User: The target is ubiquitin-related modifier 1 homolog from Plasmodiidae: MKTKVELKFLGGLESYLANKSKNYVSLEIESEEFNFENLIAYIRNHIIVDRKDVFSDFVMSDGNVKSCNVMIDDKEYSNYNLSDKGKIKPGIIVLINEYDWEILDTYTYKIKNNDKICFLSTLHGG
The starting design is an 86-residue minibinder: MESERVRRFRRLMRRILKRIKNKRVAKIYTRKVDLILRKADAMRRAGDEEEEIIEVFRLLAALARTAKEVVTKEELEEVYEIAEEN

The two are predicted to dock like this:
Amino acid sequence: MKTKVELKFLGGLESYLANKSKNYVSLEIESEEFNFENLIAYIRNHIIVDRKDVFSDFVMSDGNVKSCNVMIDDKEYSNYNLSDKGKIKPGIIVLINEYDWEILDTYTYKIKNNDKICFLSTLHGG
Amino acid sequence: MESERVRRFRRLMRRILKRIKNKRVAKIYTRKVDLILRKADAMRRAGDEEEEIIEVFRLLAALARTAKEVVTKEELEEVYEIAEEN
Repeated sequence: MKTKVELKFLGGLESYLANKSKNYVSLEIESEEFNFENLIAYIRNHIIVDRKDVFSDFVMSDGNVKSCNVMIDDKEYSNYNLSDKGKIKPGIIVLINEYDWEILDTYTYKIKNNDKICFLSTLHGG
Repeated sequence: MESERVRRFRRLMRRILKRIKNKRVAKIYTRKVDLILRKADAMRRAGDEEEEIIEVFRLLAALARTAKEVVTKEELEEVYEIAEEN
């Protein structure tokens, strides 16, 4: 069973992606049982390749490792741990399917197939 | 000083958000609109690319669409026009 997720990064977060020519990343995750905090940890660990601390300060390892295959941008997939839990940095706006995540279940929101998630950093030097 | 585009957005979004009956949702969206507008204006002052600034403004269109119970079709079109103006 696969879950497709499209991630978009704005406000400077896009400059920390491996492919800096675009601001979005498509995932196909071979799991249907994970929530938003698991996705945050995954993004910090495997999608953001620079300045990971700007996106998430905290990743809590779950002693029960649940690995899965992930295809990134329709390319090679890897076996990754999708059971860790991340805590997103204050000042990042999160929209899930155009709804602000605070109106939804925030960290415990169960990721659904074809979810479109946008991260905007509002942190900016004066 | 905020740009005229940001001031237009504040007026339009305030008008839309005042009609949201759920007070918790209205408060959340009001706060997020302010954060988005401040970020877009900071990007403009920093000389960021206009295309990037437009994408940030487009998040306001997304928020307006989710307030569909209170936004008029004309207002939603106006949000998209301001977000994508040349």
Where do they meet?

Advisor: Binder helices 2 and 3 cover the target's hydrophobic L10, I93, L95 and L120. Nearby lie the target's K8, E14 and acidic E98, D100 and E102. All structures and outcomes here are computed, and none has been tested experimentally.

User: What does R38E/L59V do?

Advisor: Predicted affinity increases, making this the best design so far. On helix 3, V59 keeps the target's L95 and L120 but gives up L10 and C118, while E38 only grazes its H124. Binder L35, I36 and A62 gain contacts as R24, V25 and I28 lose some. The smaller valine may let the helices settle differently, though neither mutation is isolated.

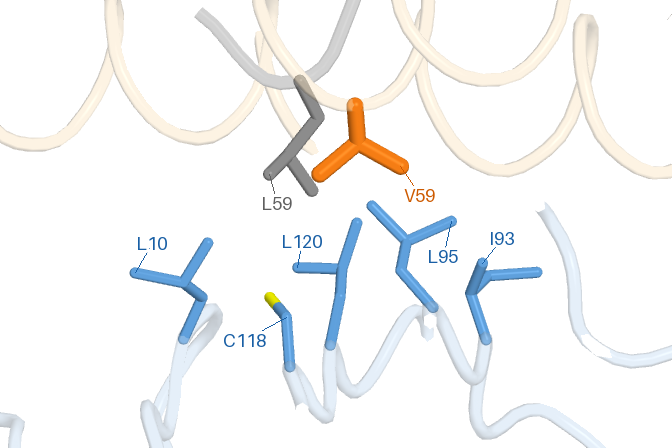
L59V near target L10, L95 and L120, with old side chains gray, new ones orange and target residues blue. Only one of the repeated predictions is pictured each time, with dashes for its possible hydrogen bonds; a bond that most other predictions lack is treated as absent in the text.

User: And E55L/A62I on top of that?

Advisor: The predicted effect is strongly negative. Leucine at 55 still touches the target's L10 but cannot replace glutamate's salt bridge to K8 or hydrogen bond to N23. I62 keeps alanine's partners, target L95 and E98.

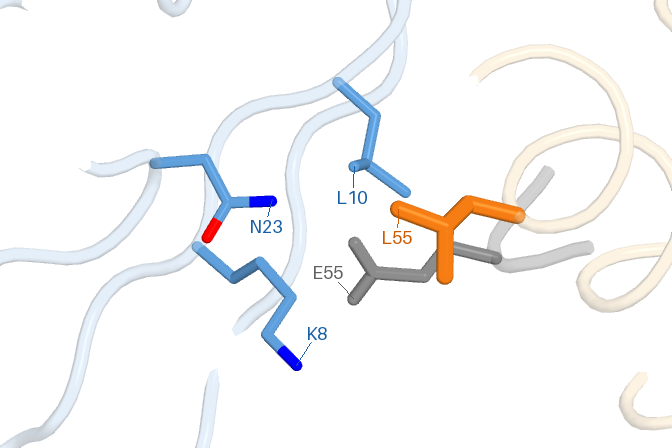
E55L beside target K8, L10 and N23.

User: What about K39L/V56D?

Advisor: Predicted affinity decreases sharply. Leucine at 39 meets the target's L120, abandoning lysine's hydrogen bonds to the G11 and L123 backbone. V56 rests against that same L120, whereas aspartate only brushes it and probably suits the hydrophobic surroundings poorly.

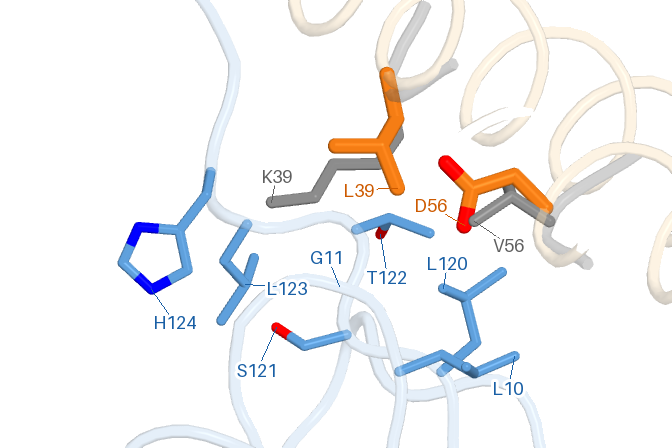
K39L/V56D among target G11, L120 and L123.

User: How does E55L/R65W fare?

Advisor: Its predicted effect is negative. Position 55 again loses its polar bonds, and 65 trades a salt bridge with the target's E98 for contact and a hydrogen bond with Y99. Binder K68 also bonds to Y99, apparently without making up for two lost charge pairs.

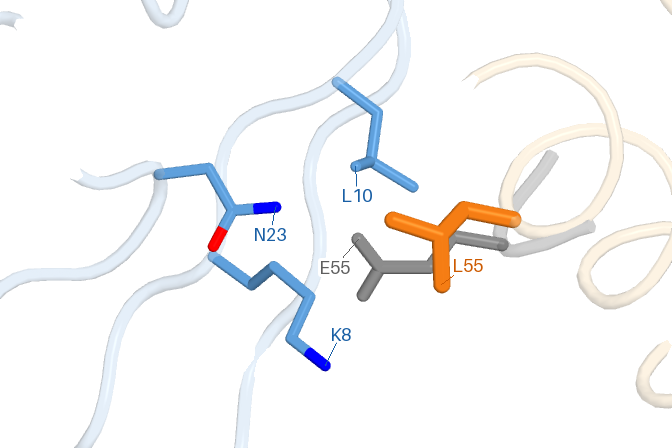
E55L with target K8, L10 and N23.

User: Next, A62R/T66L?

Advisor: Predicted affinity decreases. R62 reaches the backbone of target N97, but leucine at 66 lacks threonine's hydrogen bond to the D100 backbone and shifts toward E98 and Y99. Binder E55 also loses its bond to target N23.

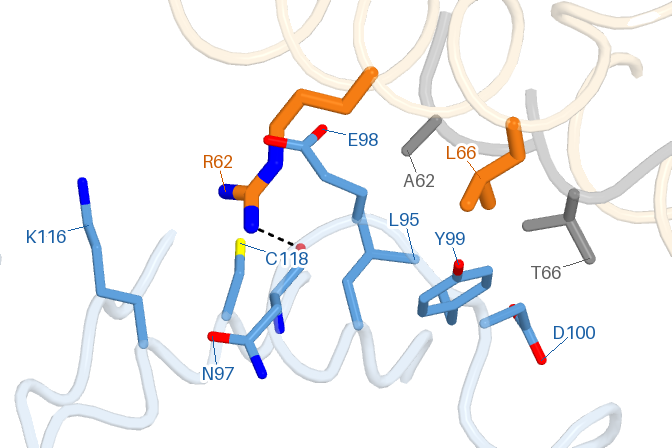
A62R/T66L near target L95, N97, E98 and D100.

User: What happens with I36Q/T66L?

Advisor: Predicted affinity falls steeply, and the binder cannot be placed reliably. Beforehand, I36 on helix 2 lies against the target's I93 and L120. Since the previous candidate with T66L suffers less, a polar glutamine on that hydrophobic patch is the likelier cause.

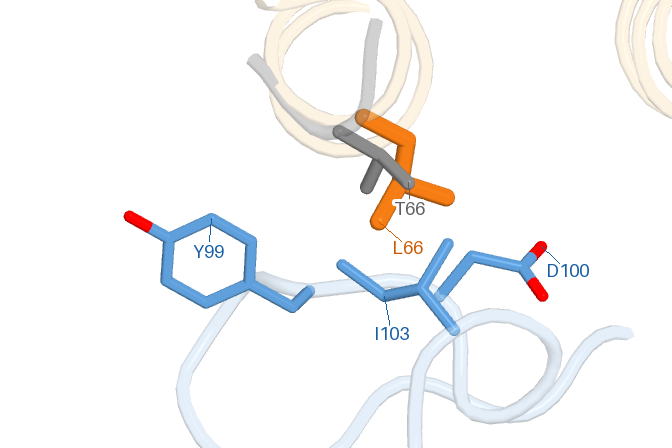
T66L overlaid on the earlier design's pose, with target Y99, D100 and I103.

User: And K39A/T66Q?

Advisor: The predicted effect is neutral, so neither is kept. A39 touches the target's T122 but loses lysine's backbone bonds, while Q66 hydrogen-bonds to E98 and Y99 instead of D100. Either the changes offset each other or the old bonds are dispensable.

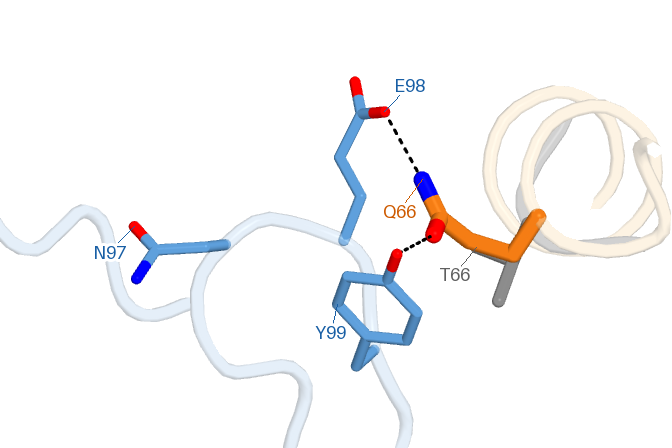
T66Q near target E98 and Y99, with the old binder overlaid on the new pose.

User: What does Y29Q/E52K give?

Advisor: A positive predicted effect, and it becomes the best design so far. On helix 2, glutamine hydrogen-bonds to the target's D100, which tyrosine merely leans against. On helix 3, lysine turns a like-charge encounter with target E14 into a salt bridge. Both plausibly suit these acidic edges, but their shares are unknown.

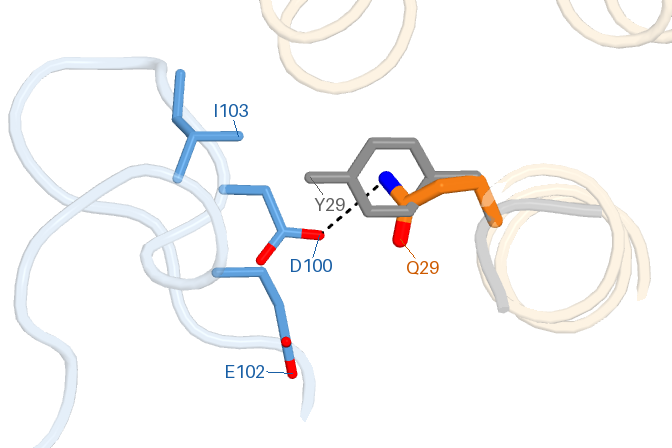
Y29Q beside target D100, E102 and I103.

User: From there, N22D/T66M?

Advisor: Predicted affinity decreases. Binder loop position 22 has no lasting target contact either way. M66 stays against the target's D100 and I103 but loses the backbone hydrogen bond, a possible reason for the drop.

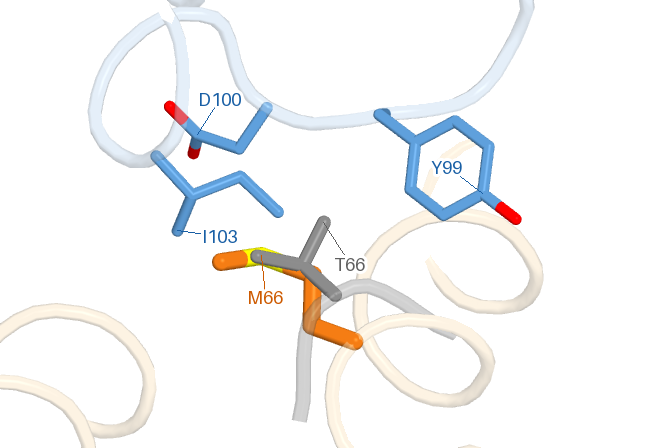
T66M near target Y99, D100 and I103.

User: How about A62R/L63V?

Advisor: The predicted effect is negative. R62 keeps the target's L95 but leaves E98, and the shorter V63 no longer reaches D100. Binder Q29 and T66 both lose hydrogen bonds to D100, suggesting a disturbed local fit.

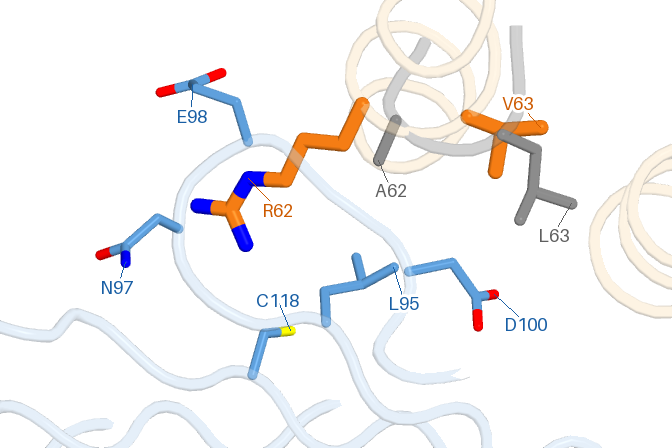
A62R/L63V near target L95, E98 and D100.

User: And K39L/E55Y?

Advisor: There is a large decrease in predicted affinity. Position 39 again loses its backbone bonds, and binder V56 leaves the target's L120. Y55 hydrogen-bonds to target K8, but the salt bridge and the bond to N23 disappear.

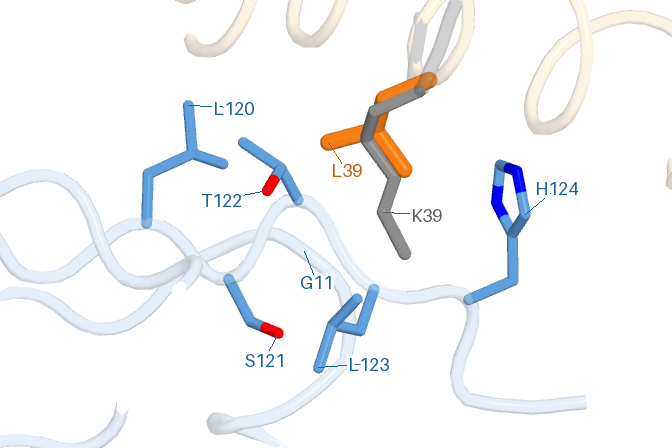
K39L among target G11, L120 and L123.

User: What about L35N/V56F?

Advisor: Predicted affinity is about unchanged, and neither carries forward. N35 touches the target's T122 as leucine does, and F56 retains L120 while adding G11. Binder K39 and R65 gain hydrogen bonds, perhaps balancing K52's lost salt bridge.

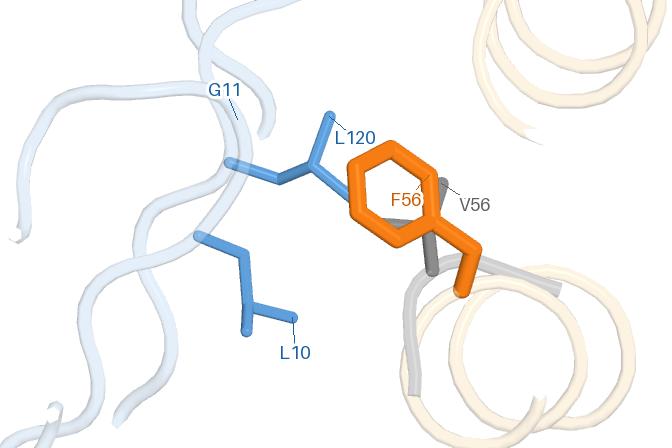
V56F near target L10, G11 and L120.

User: Next, I36L/L63P?

Advisor: The predicted effect is strongly negative. L36 preserves contact with the target's I93 and L120, but P63 loses D100, as does binder T66's hydrogen bond. Proline tends to disrupt helices and may distort helix 3, though leucine could contribute too.

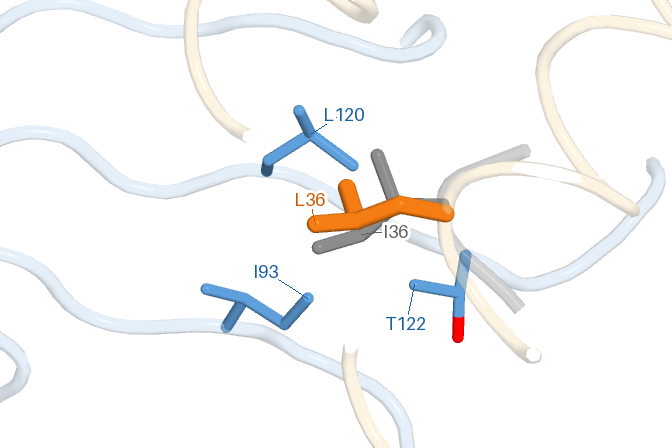
I36L beside target I93, L120 and T122.

User: What does L35M/K68E do?

Advisor: Predicted affinity holds roughly level, so the best design so far stands. M35 keeps the contact with target T122. In the binder's loop, E68 hydrogen-bonds to target Y99, where lysine only skims I103, without evident net benefit.

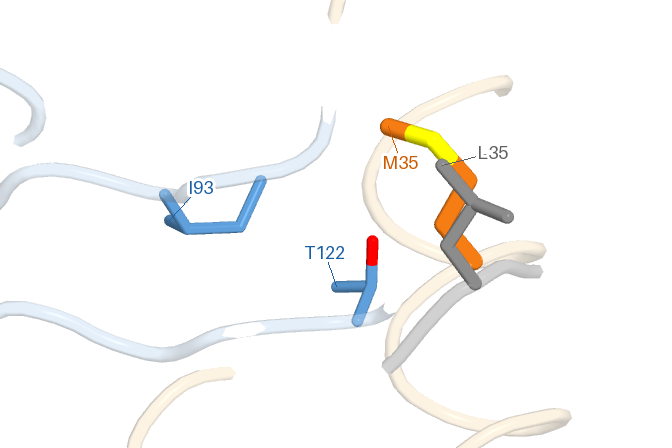
L35M near target I93 and T122.

User: And I36K/R65A?

Advisor: Predicted affinity decreases greatly, and no dependable complex emerges. Lysine would bring a charge to the target's hydrophobic I93 and L120, while alanine cannot form arginine's salt bridge with E98. Both could contribute.

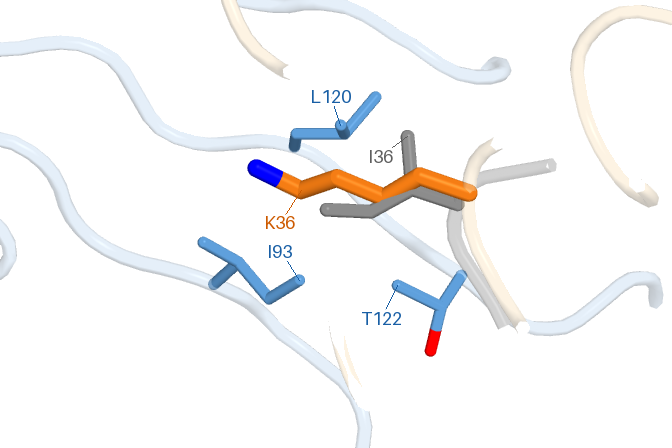
I36K near target I93, L120 and T122.

User: How does L35E/K68V fare?

Advisor: The predicted effect is negative. E35 still touches the target's T122, and V68 grazes Y99 instead of I103. These contacts do not explain the decrease.

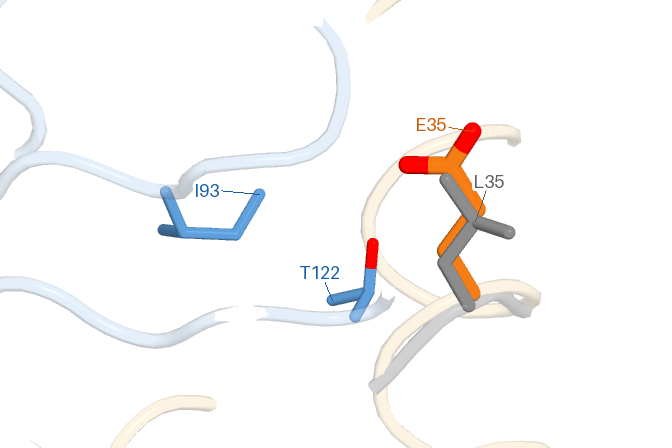
L35E beside target I93 and T122.

User: Which design comes out best overall?

Advisor: The one carrying Y29Q/R38E/E52K/L59V, with a confidently predicted interface: MESERVRRFRRLMRRILKRIKNKRVAKIQTRKVDLILEKADAMRRAGDEEEKIIEVFRVLAALARTAKEVVTKEELEEVYEIAEEN

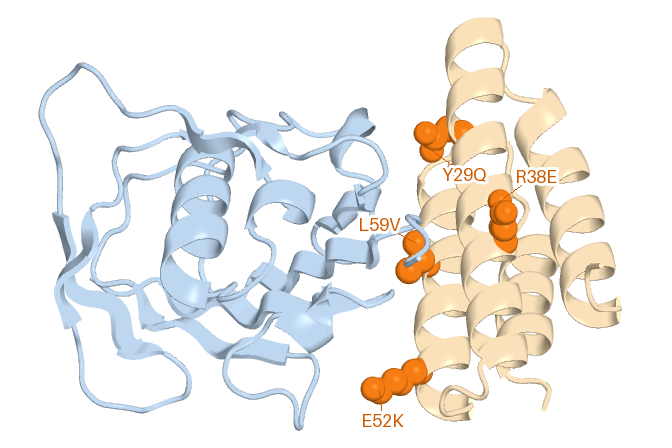
The final complex, target pale blue and binder pale orange, with side chains changed from the start as orange spheres.

User: So what does this target want from a binder?

Advisor: The predictions favor a hydrophobic center, with binder I36, V56, V59 and A62 covering the target's I93, L95 and L120. Around it they favor complementary charges: binder K32 with target D100 and E102, K52 with E14, E55 with K8, and R65 with E98. Binder Q29 and T66 hydrogen-bond to target D100, and K39 to the G11 and L123 backbone, although K39A/T66Q is tolerated. Position 35 accepts asparagine or methionine in the pairs tried.

Because mutations come in pairs, individual blame is inferred. The predictions argue against polar or charged residues at 36, aspartate at 56, leucine at 39, losing the charge at 55 or 65, bulky residues at 62, proline at 63, and leucine or methionine at 66.